# Minibinder design against an unannotated Actinomycetota protein

The target is an unannotated protein from Actinomycetota, possibly a single domain of it.

Target sequence: MRVTNTPGVLTDATSDIAFGLILMVTRRLGEGERVIRSNHPWQWGMNFMLGVGIQNRQLGIIGMGAIGVATARRAKAFGMSIAYFSRSPIDKKIAEELNATQLSLDDLLASSDVVSVHCPSNDATHHLIGAAQFKMMKQTAFLINTARGPIVNEQQLVDALDAGEIAGAGLDVFEFEPKVNAGLLTRENVVLIPHLGSATQETRAAMATLAASNAIAISNSQKPPTPVN

Starting binder: SFSLIFTDDQGESYEYDEETNEIKKIELDHYVPFNPQSGGKKISLEEIIKLREKAVKALRENPDNISFQISASVLEEAIKIAREYLAQ

All structures and effects described here come from computation, and none from experiment.

## 1. Ile70→Gln, Val74→Tyr

In the binder's second helix, Ile70 rests against target Arg204, and Val74 against target Met207 and Ala208. Computed binding drops sharply, so the starting design remains the baseline. The mutant cannot be placed reliably on the target. A polar amide and a bulky ring may be poor replacements for compact hydrophobic side chains here.

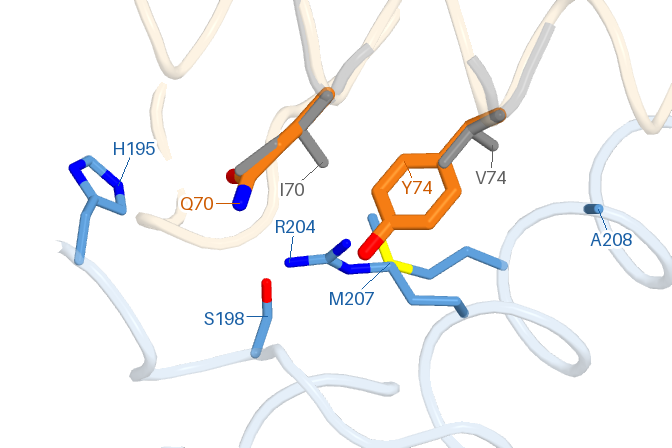
Ile70→Gln and Val74→Tyr overlaid on the earlier pose near target Arg204, Met207 and Ala208, with old side chains gray, new ones orange and target residues blue. Each close-up shows one of several predicted models, with close polar atoms joined by dashes; the text counts only contacts that most of the models share.

## 2. Leu45→Tyr, Arg52→Val

In the binder's first helix, Leu45 covers target Ala215 and Ile216, while Arg52 lies on target Ala211 and hydrogen-bonds to the backbone there and at target Asn229. This mutant is expected to be a much weaker binder and is set aside. Tyr45 meets target Ile216 and Ser219, and Val52 merely grazes target Met1. Valine is probably too short for arginine's role.

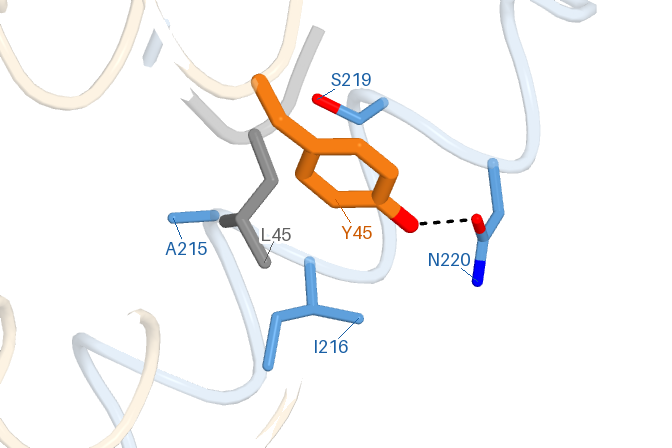
Leu45→Tyr beside target Ala215, Ile216 and Ser219.

## 3. Gln10→Leu, Glu12→Arg, Glu77→Lys

Binder Gln10, in a loop, hydrogen-bonds to target Arg148 and the Ala147 backbone. Glu12, on a strand, bonds to the backbone of target Ser121, and helical Glu77 touches target Ala208. Predicted affinity falls steeply, and the baseline stands. No dependable complex emerges. The charge reversals are suspects, especially near target Arg148, but the substitutions cannot be judged separately.

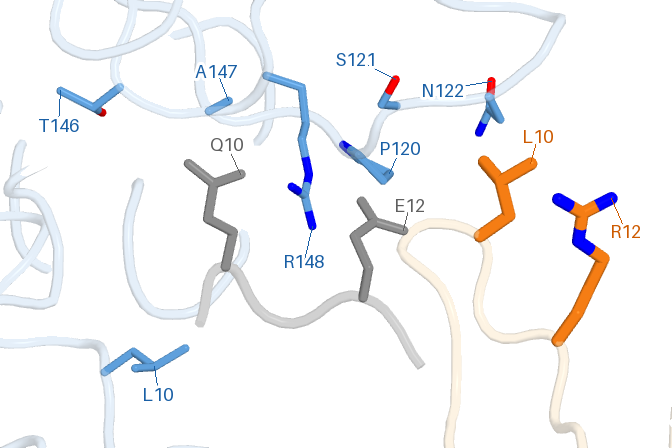
Gln10→Leu and Glu12→Arg overlaid on the earlier pose near target Ser121, Ala147 and Arg148.

## 4. Leu28→Phe, Pro33→Ala, Asn35→Leu

The binder's loop residue Leu28 touches target Val228, while Pro33 and the strand residue Asn35 have no lasting contacts. Computed binding goes up, and this mutant becomes the baseline.

The binder settles into an adjusted position. Ala33 lies against target Leu210 and Ala211, with a backbone hydrogen bond to target Asn214. Leu35 meets target Asn214, Ile218, Pro224 and Val228, while Phe28 makes no consistent contact. Binder Tyr31 also reaches target Leu210. Removing proline frees a backbone NH and leucine adds nonpolar surface, so both plausibly help.

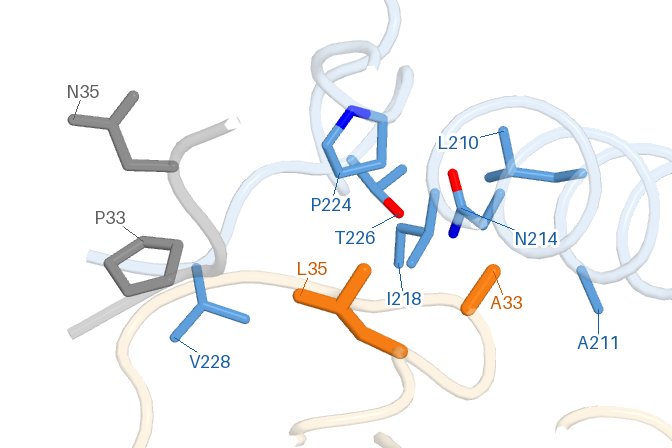
Pro33→Ala and Asn35→Leu near target Leu210, Asn214, Ile218 and Pro224, with the old binder overlaid on the new pose.

## 5. Ile66→Arg, Ile81→Tyr

Along the binder's second helix, Ile66 contacts target Glu177 and His195, and Ile81 contacts target Ala212. The mutant is far inferior by the score and is dropped. Its placement is uncertain, leaving no contacts to interpret, though both larger side chains could crowd the interface.

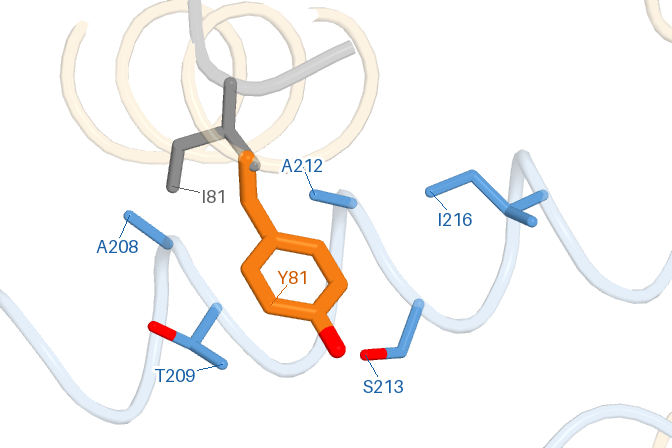
Ile81→Tyr overlaid on the earlier pose near target Ala208, Ala212 and Ile216.

## 6. Tyr31→Asp, Ile66→Val

The binder's loop residue Tyr31 leans on target Leu210, and Ile66 spans target Glu177 and His195. Predicted affinity falls, so neither substitution is kept. The binder moves: Asp31 finds no regular partner, Val66 retains only target His195, and binder Ala33 loses its contacts. Both shorter side chains probably cover too little surface.

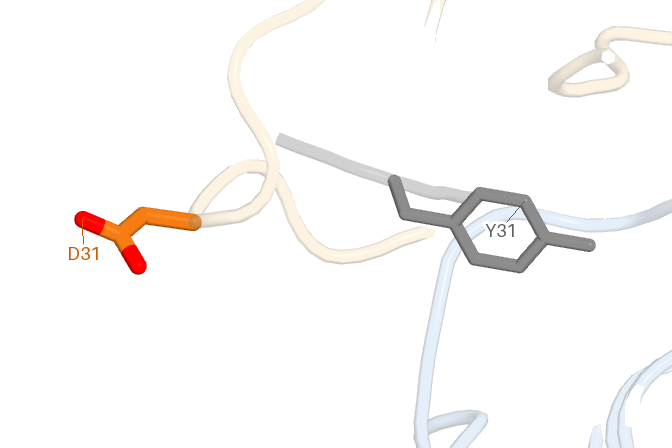
Tyr31→Asp, with the old binder overlaid on the new pose and no target residue close enough to draw.

## 7. Glu12→Lys, Ala33→Ser

Binder Glu12 bonds to the target's Ser121 backbone and lies against its Arg148, while Ala33 sits by target Leu210, Ala211 and Asn214. Computed binding goes down heavily, leaving the baseline unchanged. The model gives no trustworthy arrangement. Lysine may be repelled by the arginine, and serine brings a hydroxyl to a largely nonpolar spot.

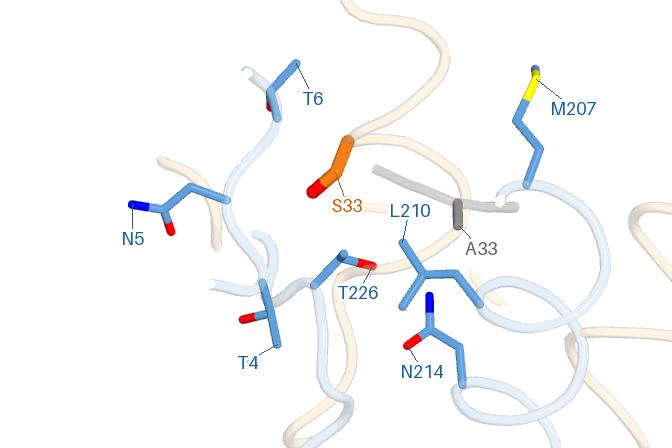
Ala33→Ser overlaid on the earlier pose near target Met207, Leu210 and Asn214.

## 8. Glu12→Ser, Asp64→His, Ile66→Gln

Binder Glu12 engages target Ser121 and Arg148, the loop residue Asp64 touches target Pro178, and Ile66 meets target Glu177 and His195. A much weaker binder is expected, and the mutant is discarded. Ser12 hydrogen-bonds to target Arg148 but lets go of Ser121. His64 keeps its contact, Gln66 holds only target His195, and binder Asp9 loses its bond to that histidine. The cost likely lies in loosening this cluster.

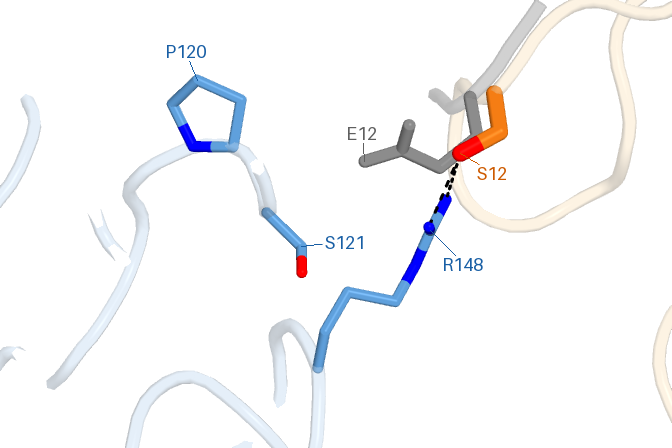
Glu12→Ser near target Pro120, Ser121 and Arg148.

## 9. Glu12→Met, Tyr31→Phe

These substitutions remove binder Glu12's carboxylate from beside target Ser121 and Arg148, and the hydroxyl from Tyr31, which touches target Leu210. By the score the mutant is greatly inferior, and the baseline holds. The binder docks differently, with Met12 disengaged and Phe31 just brushing target Met1. The repeated losses at position 12 suggest that glutamate is an anchor, although it is never changed alone.

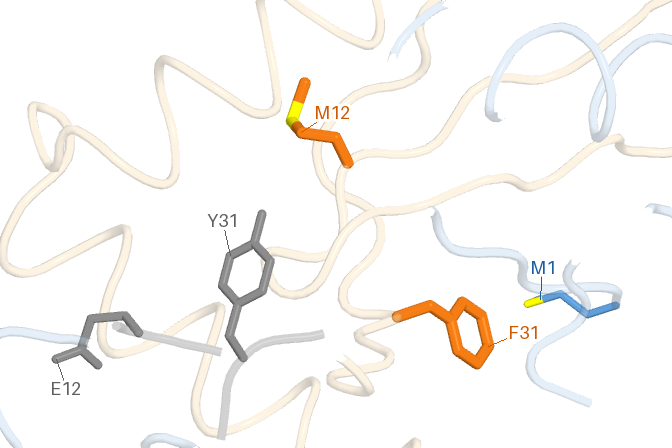
Glu12→Met and Tyr31→Phe with target Met1, the old binder overlaid on the new pose.

## 10. Ile43→Tyr, Arg52→Tyr

The binder's loop residue Ile43 skims target Ile218 and Ser219, and Arg52 lies on target Ala211, bonding to its backbone. Predicted affinity rises, and both substitutions enter the baseline.

Tyr43 stays peripheral. Tyr52 preserves the hydrogen bond and contacts target Ala215 as well as Ala211, suggesting that a ring tipped with a donor suits this alanine-rich surface. Elsewhere, binder Asp9 and Phe34 gain backbone bonds to target Ser198 and Asn214, respectively, while binder Ala33 loses its bond. Binder Tyr31 moves from target Leu210 to target Leu10.

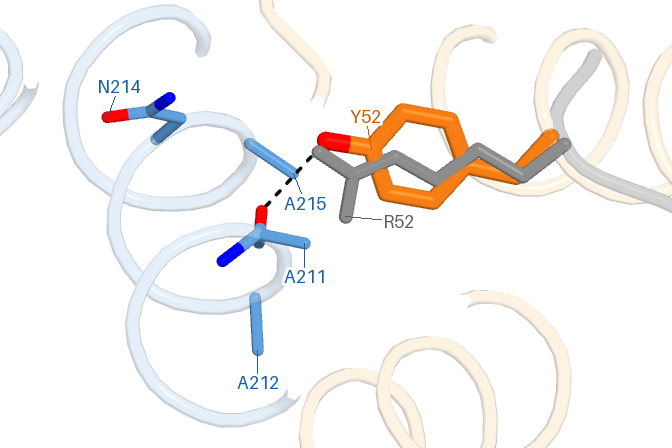
Arg52→Tyr beside target Ala211, Asn214 and Ala215.

## 11. Ser44→Asn, Asp64→Phe

In the binder's loops, Ser44 is at the fringe of target Ser219, and Asp64 touches target Pro178. Computed binding is essentially unchanged, so the baseline stays. Both new residues keep the same partners, and binder Ala33 regains its bond to target Asn214. These positions appear tolerant.

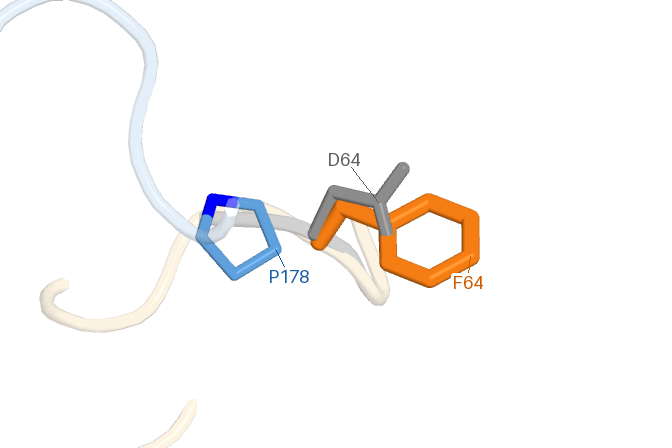
Asp64→Phe next to target Pro178.

## 12. Gln10→Leu, Tyr43→Asp

Binder Gln10 hydrogen-bonds to the target's Ala147 backbone, Arg148 and His195, and also rests against the latter pair. Tyr43 only grazes target Ser219. The mutant is expected to be a stronger binder and takes over as the baseline.

Leu10 gives up the hydrogen bonds but still nestles against target Arg148 and His195. Asp43 remains marginal, and binder Ala33 recovers its bond to target Asn214. Burying leucine against the flat faces of those target side chains may cost less desolvation than burying glutamine. Gln10→Leu also appears in mutant 3, whose loss now seems more likely due to the charge reversals.

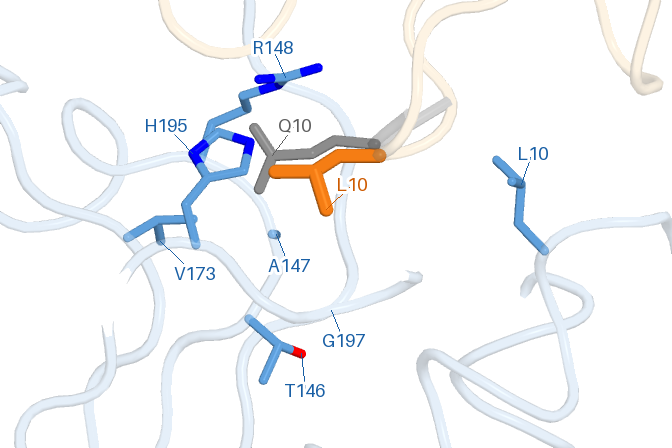
Gln10→Leu near target Ala147, Arg148 and His195.

## 13. Leu10→Phe, Glu77→Asp

Binder Leu10 sits against target Arg148 and His195, and Glu77 against target Ala208. Computed binding goes down, and the mutant is not retained. Phe10 additionally reaches target Val173 and Gly197, while Asp77 almost loses touch with target Ala208. The ring may be too large, or the shortened acid may outweigh any gain.

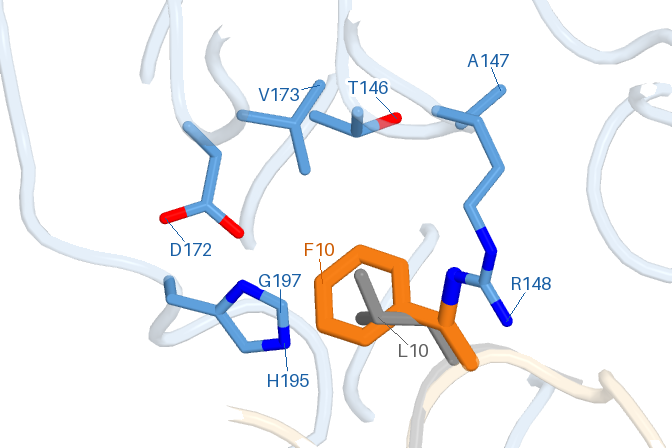
Leu10→Phe among target Arg148, Val173, His195 and Gly197.

## 14. Asp8→Asn, Asp29→Glu

On the binder's first strand, Asp8 forms a salt bridge with target Arg148, while the loop residue Asp29 lightly contacts the target's N-terminus. Predicted affinity falls a long way, and the baseline is kept. Asn8 loses the bridge, and Glu29 only brushes target Thr4. The bonds from binder Glu12 to target Ser121 and from binder Ser67 to target Arg148 also disappear. Asp8's charge probably organizes this polar network.

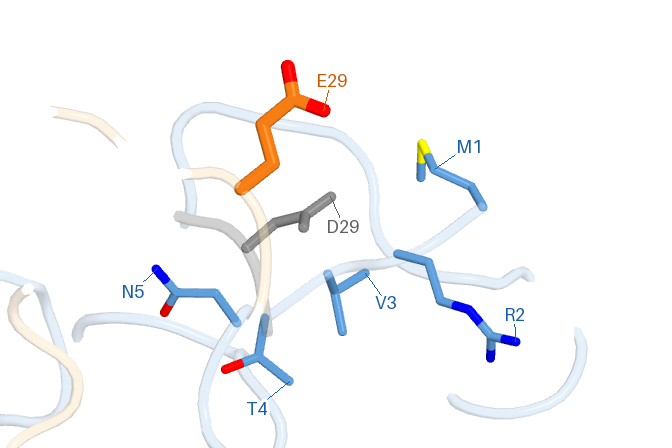
Asp29→Glu beside target Met1 through Asn5.

## 15. Tyr31→Lys, Ala33→Val

Binder Tyr31 covers target Val9 and Leu10. Ala33 touches target Leu210 and Ala211, with backbone bonds to target Asn214 and Thr226. The mutant is inferior by the score and goes no further. Lys31 leaves its hydrophobic patch, and Val33 gains target Met207 but loses Ala211 and Thr226. Binder His30 and Leu35 both release target Pro227, suggesting that the loop sits less snugly.

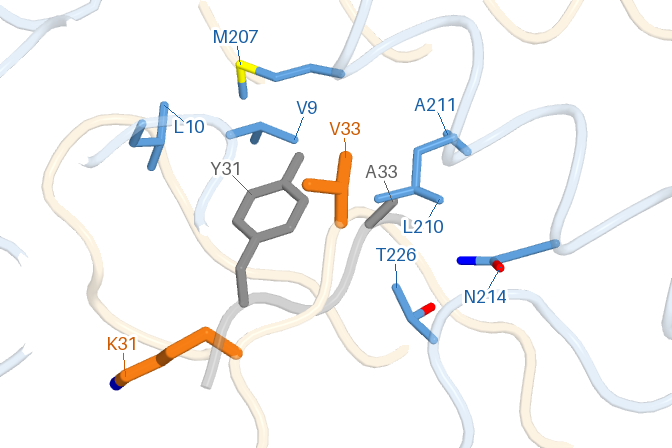
Tyr31→Lys and Ala33→Val near target Val9, Leu10, Leu210 and Asn214.

## 16. Tyr31→Ser, Ala78→Gln

Binder Tyr31 rests on target Val9 and Leu10, and Ala78, in the second helix, fits against target Ala208, Ala211 and Ala212. Computed binding drops markedly, so the baseline is unaltered. No credible binding geometry is found. Glutamine probably lacks room where the helices meet so closely, and serine cannot replace the ring's surface.

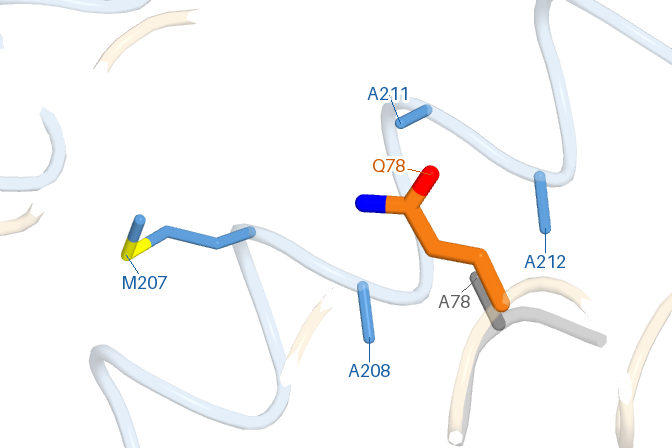
Ala78→Gln overlaid on the earlier pose near target Ala208, Ala211 and Ala212.

## 17. Glu27→Asp, Tyr52→Ser, Ile66→His

The binder's loop residue Glu27 skims target Asn122, Tyr52 engages target Ala211 and Ala215, and Ile66 contacts target Glu177, Pro178 and His195. This mutant is expected to be a far weaker binder and is not adopted. The binder is displaced, Asp27 and Ser52 disengage, and His66 keeps only target His195. Like valine earlier, serine seems too short for position 52.

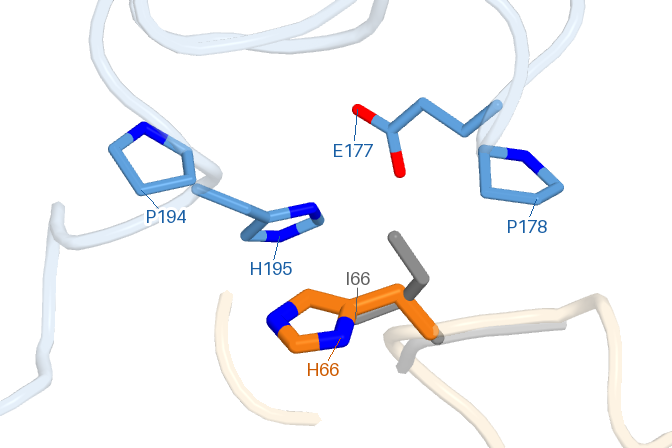
Ile66→His near target Glu177, Pro178 and His195.

## The best design and what the target favors

Mutant 12 is the best overall, with a confidently modelled interface and predicted affinity far above the start. It carries Gln10→Leu, Leu28→Phe, Pro33→Ala, Asn35→Leu, Ile43→Asp and Arg52→Tyr.

Final binder: SFSLIFTDDLGESYEYDEETNEIKKIEFDHYVAFLPQSGGKKDSLEEIIKLYEKAVKALRENPDNISFQISASVLEEAIKIAREYLAQ

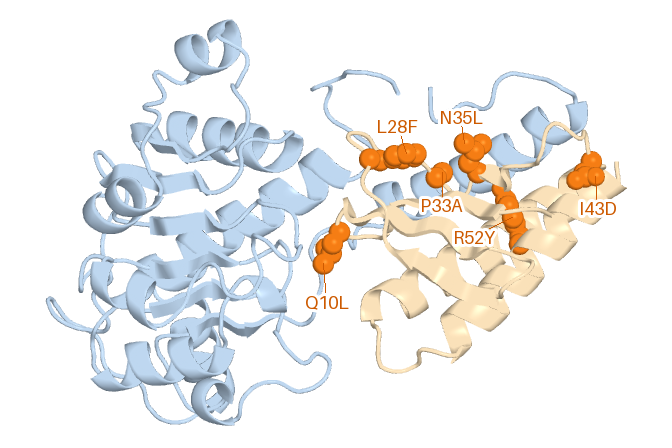
The final complex, with the target pale blue, the binder pale orange and side chains that differ from the start as orange spheres.

Every mutant combines substitutions, so preferences at single positions are inferences.

Along the target helix from Arg204 to Ser219, the predictions favor close hydrophobic packing from binder Leu45, Ile48, Ile70, Val74, Ile81 and a small Ala78. Position 52 suits a long hydrogen-bond donor, with tyrosine the best tried.

Around target Ser121, Arg148 and His195, they favor acidic binder residues at 8 and 12, with leucine at 10 and isoleucine at 66.

In the binder's long loop, they favor Tyr31 against target Val9 and Leu10, Ala33 with its backbone bonded to target Asn214, and Leu35 against target Pro224 and Pro227. Binder positions 43, 44 and 64 appear more forgiving.

The predictions argue against neutralizing or reversing the acids near target Arg148, crowding the binder's second helix, shortening position 52, and replacing Tyr31 or Ile66.